User: The site on this target features a proline in a loop just beyond a strand. The target is a cyclic nucleotide-binding domain-containing protein from Mycobacterium ulcerans, or one domain of it: MAGIGDGALRELADTAKVLAAPDGALITCEGDHGDTYYVILEGAAQVLDDDTAVHHLGPGEGFGEQAILRDVPRTATVRAVGDTTLVAVDREAFQRARR

The starting binder is a nanobody: QVQLVESGGGLVQAGGSLRLSCAASGATSSLYTMTWFRQAPGKEREFVAAVALSGGSTTYLPSVKGRFTISRDNAKNTVYLQMSSLKPEDTAVYYCGGLHRNGIITEDNIDYWGQGTQVTVSS

How do they meet?

Model: Every structure and binding outcome here comes from prediction rather than measurement. Numbering runs sequentially along each chain, without an antibody scheme. The binder's CDR3 lies along target residues Lys17 to Ile27, which include that proline, Pro22, while CDR2 and the framework touch Ala20, Val18 and Glu42. Each design mutates the template, meaning the best binder so far.

User: Binder Ile104 in CDR3 rests against target Leu19, Ile27 and Tyr38. Is Ile104 to Pro predicted to be harmful or helpful?

Model: Harmful, apparently. No reliable binding pose emerges. Proline probably fills this hydrophobic patch poorly and constrains the loop's backbone.

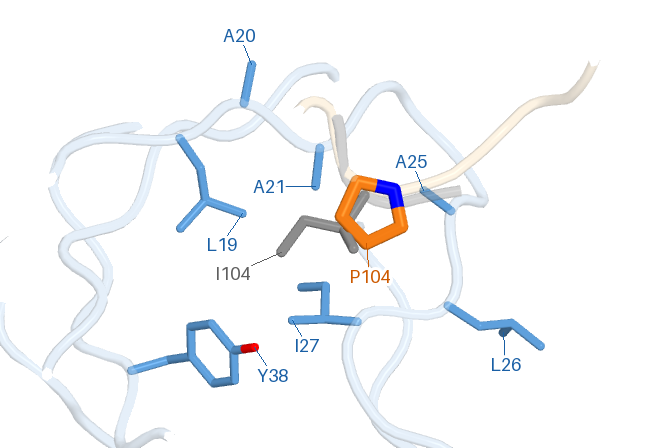
Binder Ile104 to Pro near target Leu19, Ile27 and Tyr38, with the old side chain gray, the new one orange and target residues blue. Dashes in these pictures mark polar contacts in a single prediction; a bond that most other predictions lack is treated as absent in the text.

User: Binder Ala52 in CDR2 has no consistent target contact. What is the expected outcome of Ala52 to Val?

Model: Probably much improved binding. Valine reaches target Pro22, and its extra methyl groups likely cover nonpolar ring surface that alanine leaves open. This becomes the template.

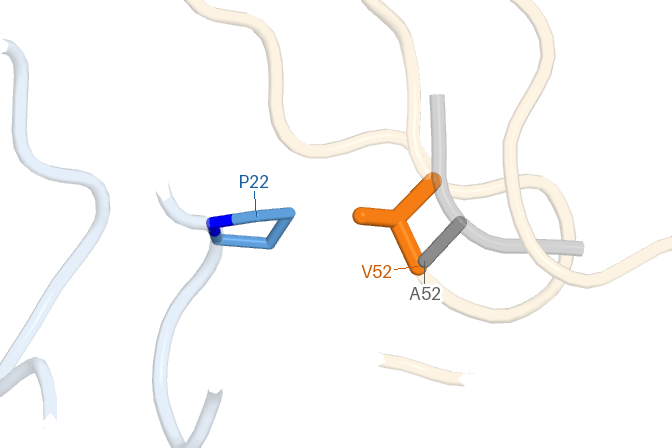
Binder Ala52 to Val beside target Pro22.

User: Binder Ile105 in CDR3 touches target Ala20 and Pro22, and its backbone hydrogen-bonds with Ala20's. Does Ile105 to Val come out better, worse or tied?

Model: Worse, by prediction. The same contacts remain, so they don't explain the drop, though valine offers slightly less nonpolar surface. Ile105 stays.

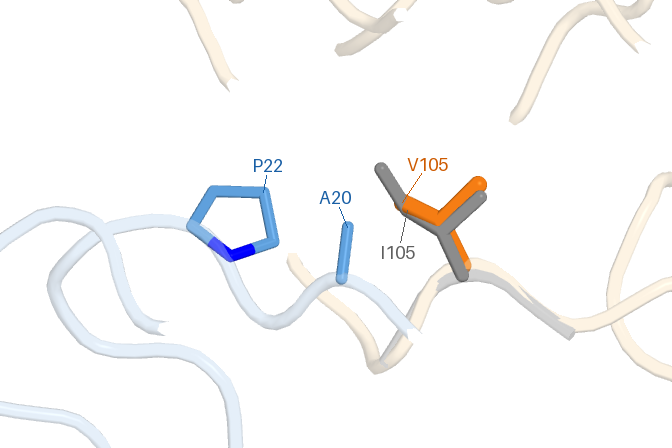
Binder Ile105 to Val beside target Ala20 and Pro22.

User: Take Ser57 to Ala, Asn102 to Tyr, Gly103 to Ile and Ile104 to Leu. In the template, Ser57 hydrogen-bonds to target Asp83, Asn102 bonds to Asp23's backbone and touches Ala25, Gly103 grazes Ala20, Pro22 and Ala25, and Ile104 fills its patch. Will this design bind worse?

Model: Yes, worse in the model. Binder Tyr102 keeps the Asp23 bond and spreads over Asp23 to Ala25, Leu104 holds the patch, and both pair with target Leu26's backbone. Ile103 makes only glancing contact. Ala57 loses the Asp83 bond, a possible cost, but no mutation is isolated.

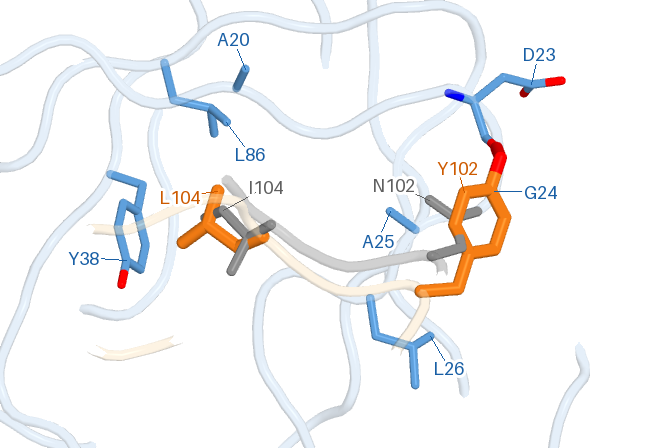
Binder Ile104 to Leu and Asn102 to Tyr near target Asp23, Ala25, Leu26 and Tyr38.

User: Consider Val52 to Leu, Gly103 to Ser, Ile104 to Val and Ile105 to Leu, at the positions facing target Pro22, Ala25, Leu19 and Ala20. Harmful or helpful?

Model: Harmful, the prediction suggests. Binder Leu52 still meets Pro22, and Ser103 hardly engages. Val104 trades target Tyr38 for Ala21 and, along with Asn102, pairs with Leu26's backbone. Leu105 keeps its backbone bond but stops packing against Ala20, so leucine's shape may fit less well here.

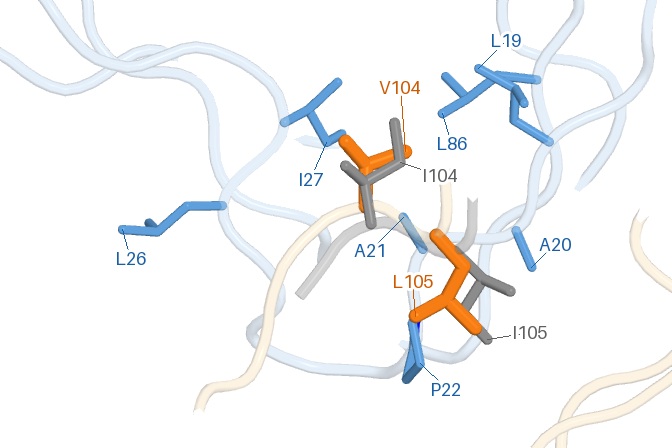
Binder Ile104 to Val and Ile105 to Leu near target Leu19, Ala20, Pro22 and Leu26.

User: Binder Ser57 bonds to target Asp83, Thr59 touches Ala20, Gly103 skims the surface, and Ile105 covers Ala20 and Pro22. What is expected from Ser57 to Leu, Thr59 to Ile, Gly103 to Gln and Ile105 to Val?

Model: Probably diminished binding. Binder Leu57 and Ile59 both press on target Asp83, with Ile59 also covering Ala20 and Pro22. Gln103 adds little, Val105 keeps its contacts, and Ile104 loses Tyr38. Surrounding a carboxylate with nonpolar groups may be costly, although Val105 alone is already unfavorable.

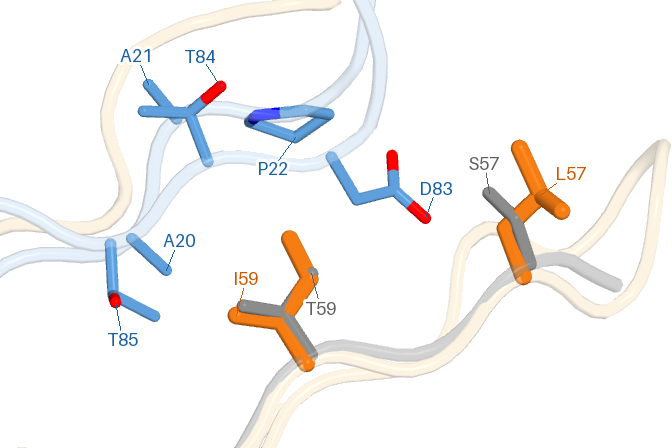
Binder Thr59 to Ile and Ser57 to Leu near target Ala20, Pro22 and Asp83.

User: Binder Thr33 in CDR1 has no regular contact, Gly103 only brushes the target, Ile104 meets Leu19, Ile27 and Tyr38, and Ile105 meets Ala20 and Pro22. Better, worse or tie for Thr33 to Ile, Gly103 to Arg, Ile104 to Val and Ile105 to Val?

Model: Better, as computed, and all four enter the template. Binder Ile33 reaches target Pro22, which Val105 now leaves. Arg103 lies against Leu26 and hydrogen-bonds to its backbone. Val104 contacts Leu19, Ala21 and Ile27, and both it and Asn102 pair with Leu26's backbone. Framework Pro62 also meets Val18. That Leu26 pairing appears in weaker designs too, so Ile33 and Arg103 are plausible contributors, though neither is tested alone.

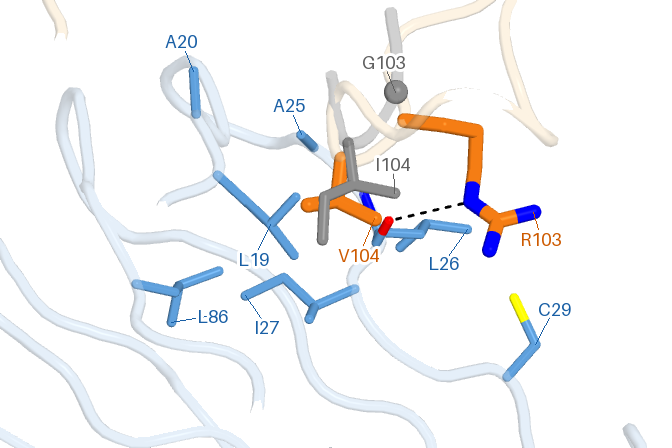
Binder Ile104 to Val and Gly103 to Arg near target Leu19, Leu26 and Ile27.

User: Binder Asn102 now bonds to target Asp23 and Leu26, Arg103 to Leu26 and Val105 to Ala20, while Thr106 touches Leu19. Will Asn102 to Phe, Arg103 to Tyr, Val105 to Leu and Thr106 to Met bind worse?

Model: Yes, far worse by prediction. Phe102 loses the Asp23 bond, and Tyr103 touches Leu26 without bonding. Leu105 adds Pro22 and Met106 stays on Leu19, but binder Ile33, Thr59 and Pro62 lose their packing. The bulkier loop may unseat the rest of the interface.

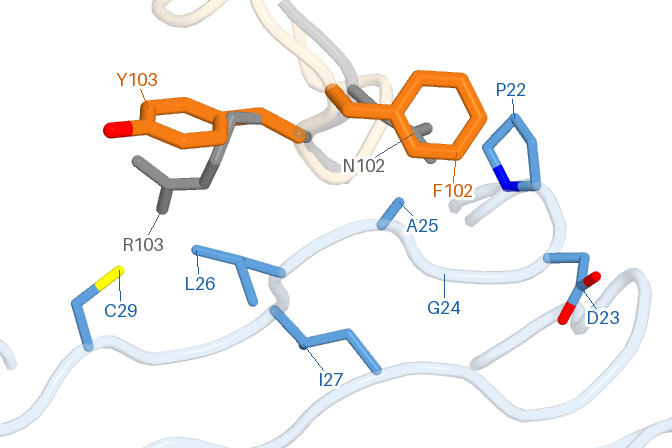
Binder Asn102 to Phe and Arg103 to Tyr near target Asp23, Ala25 and Leu26.

User: Binder Tyr32 in CDR1 makes no lasting target contact. Is Tyr32 to Ala harmful or helpful?

Model: Very harmful, the model suggests. Alanine makes none either, so contacts offer no explanation. The aromatic ring may support the binder's own loops.

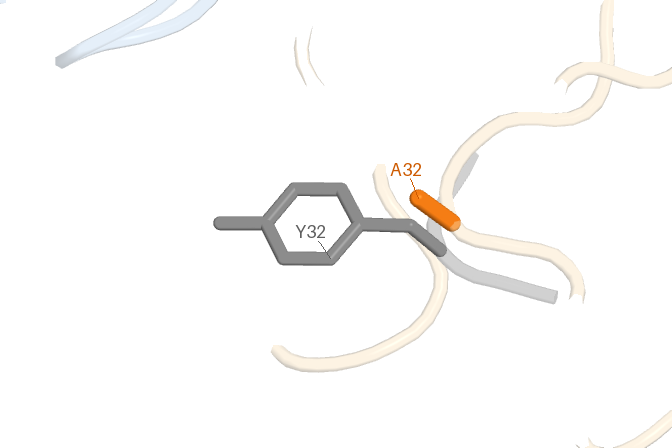
Binder Tyr32 to Ala, with no target residue close enough to draw.

User: Binder Asp108 in CDR3 also lacks a consistent contact. What is expected of Asp108 to Glu?

Model: Probably unchanged binding. Glutamate keeps the charge and likewise stays clear of the target. The template retains Asp108.

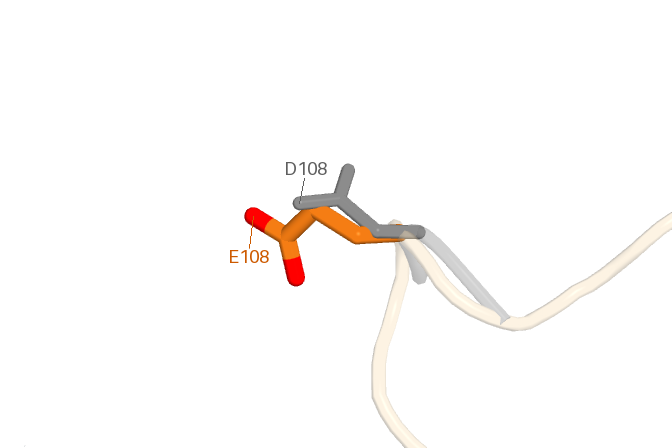
Binder Asp108 to Glu, with no target residue near enough to show.

User: Binder Thr58 grazes target Asp83, Thr59 touches Ala20, Asn102 bonds to Asp23 and Leu26, and Val104 sits in the Leu19 patch, paired with Leu26. How would you tag Thr58 to Asn, Thr59 to Asn, Asn102 to Ala and Val104 to Met?

Model: Much worse, as predicted. Binder Asn58 and Asn59 gain hydrogen bonds to target Asp83 and Thr84, Met104 reaches Tyr38, and Val105 regains Pro22. However, positions 102 to 104 lose all their hydrogen bonds to Asp23 and Leu26, which likely outweighs those gains.

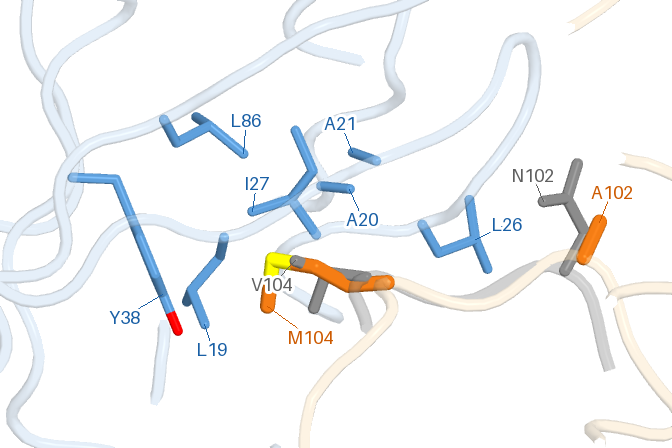
Binder Val104 to Met and Asn102 to Ala near target Leu19, Leu26, Ile27 and Tyr38.

User: Binder Tyr32 and Arg101 have no stable contacts, whereas Asn102 and Arg103 hold target Asp23 and Leu26. Will Tyr32 to Asn, Arg101 to Gly, Asn102 to Leu and Arg103 to His bind worse?

Model: Yes, far worse in the model. Asn32 and Gly101 remain out of contact. Leu102 keeps the Leu26 backbone pairing but loses the Asp23 bond, and His103 merely rests on Leu26. Those lost bonds may matter, but removing Tyr32 could be enough by itself.

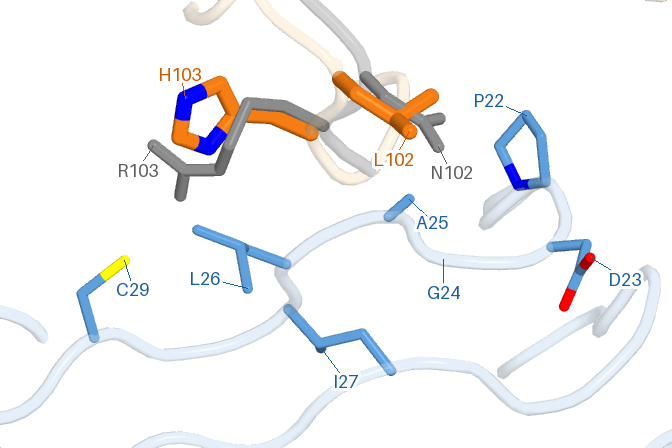
Binder Asn102 to Leu and Arg103 to His near target Asp23, Ala25 and Leu26.

User: Binder Asn102 touches target Ala25 besides bonding to Asp23 and Leu26. Is Asn102 to Pro harmful or helpful?

Model: Strongly harmful, by prediction. The Leu26 pairing survives and binder Arg103 gains target Cys29, but the Asp23 bond and Ala25 contact disappear. Proline has no side-chain donor and may also distort the loop.

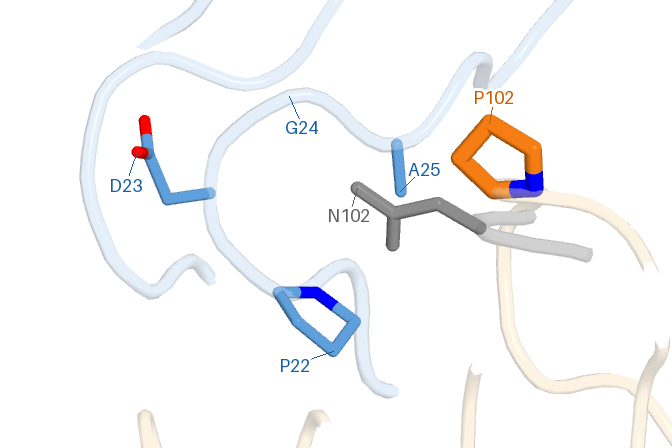
Binder Asn102 to Pro beside target Pro22, Asp23, Gly24 and Ala25.

User: Binder Val52 covers target Pro22, Val104 the Leu19 patch and Val105 Ala20, while Glu107 lightly touches Lys17. What is expected from Val52 to Tyr, Val104 to Gly, Val105 to Tyr and Glu107 to Lys?

Model: Probably greatly diminished binding, with no credible pose. The tyrosines may crowd the interface, glycine would empty the patch, and lysine would face a like charge. Their effects can't be separated.

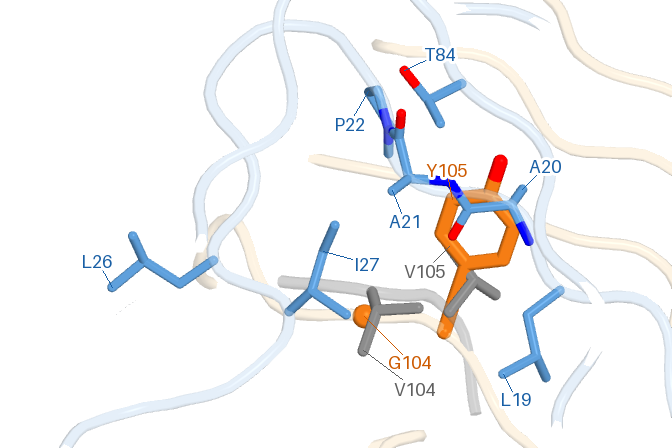
Binder Val104 to Gly and Val105 to Tyr, laid onto the template's pose, near target Leu19, Ala20, Pro22 and Ile27.

User: Returning to binder Asn102, with its Asp23 and Leu26 bonds and Ala25 contact, is Asn102 to Phe alone better, worse or tied?

Model: Worse, as modelled. The ring spreads across target Pro22 to Ala25 and the Leu26 pairing holds, while binder Arg103 gains Cys29 and a salt bridge with target Asp32. The Asp23 hydrogen bond is lost, and the added contacts apparently don't compensate.

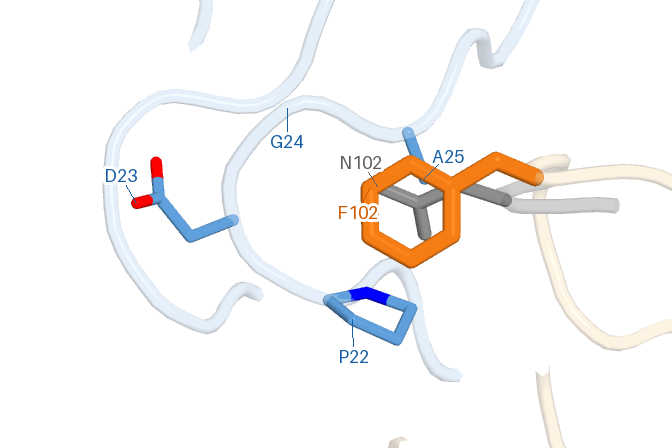
Binder Asn102 to Phe beside target Pro22, Asp23, Gly24 and Ala25.

User: Binder Val105 packs against target Ala20 and pairs with its backbone. Will Val105 to Ala bind worse?

Model: Yes, it is predicted to be far worse, and no dependable pose forms. Alanine could still make the backbone bond, so the branched side chain probably helps seat this stretch.

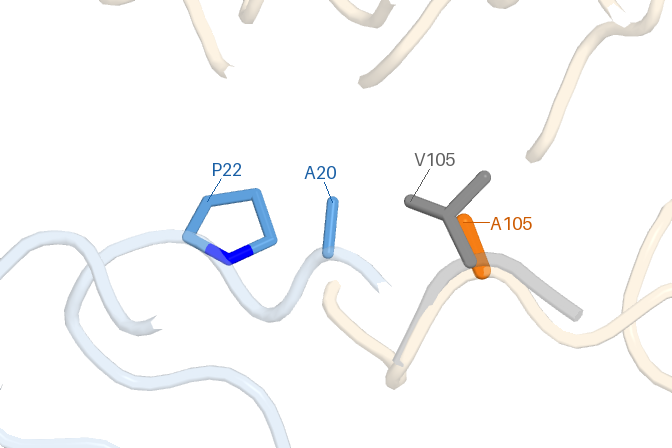
Binder Val105 to Ala beside target Ala20 and Pro22.

User: Which design is best overall?

Model: The one carrying Thr33 to Ile, Ala52 to Val, Gly103 to Arg, Ile104 to Val and Ile105 to Val: QVQLVESGGGLVQAGGSLRLSCAASGATSSLYIMTWFRQAPGKEREFVAAVVLSGGSTTYLPSVKGRFTISRDNAKNTVYLQMSSLKPEDTAVYYCGGLHRNRVVTEDNIDYWGQGTQVTVSS

It is predicted to bind far better than the start, with moderate confidence in the interface.

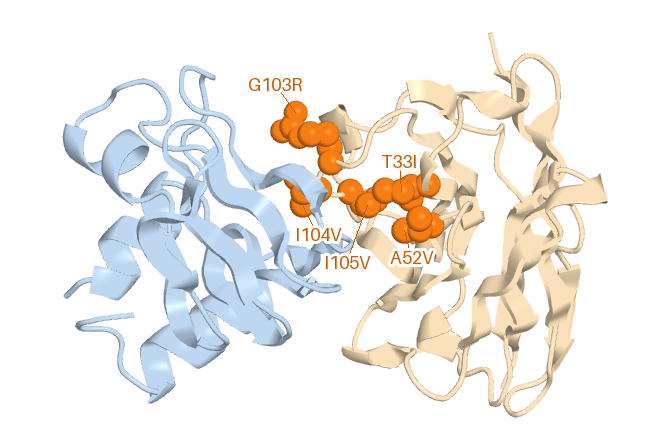
The whole final complex, with the target pale blue, the binder pale orange and side chains that differ from the start as orange spheres.

User: What does this target want from a binder?

Model: The predictions favor nonpolar cover on target Pro22, most clearly from binder Val52, with Ile33 alongside. They favor a CDR3 that pairs with the backbones of target Ala20 and Leu26, using branched aliphatic side chains at 104, against Leu19, Ala21 and Ile27, and at 105, against Ala20. At 105, isoleucine beats valine when compared alone, although the best design carries valine. Asn102 suits the backbone of target Asp23, and Arg103 plausibly suits Leu26. Around this core, binder Phe47 and Thr59 meet Ala20, Leu61 and Pro62 meet Val18, Thr106 meets Leu19, and Glu44 and Lys65 form salt bridges with target Lys17 and Glu42.

The predictions disfavor proline at binder 102 or 104, phenylalanine at 102, alanine at 105, and stripping away Tyr32, even though it has no steady contact with the target.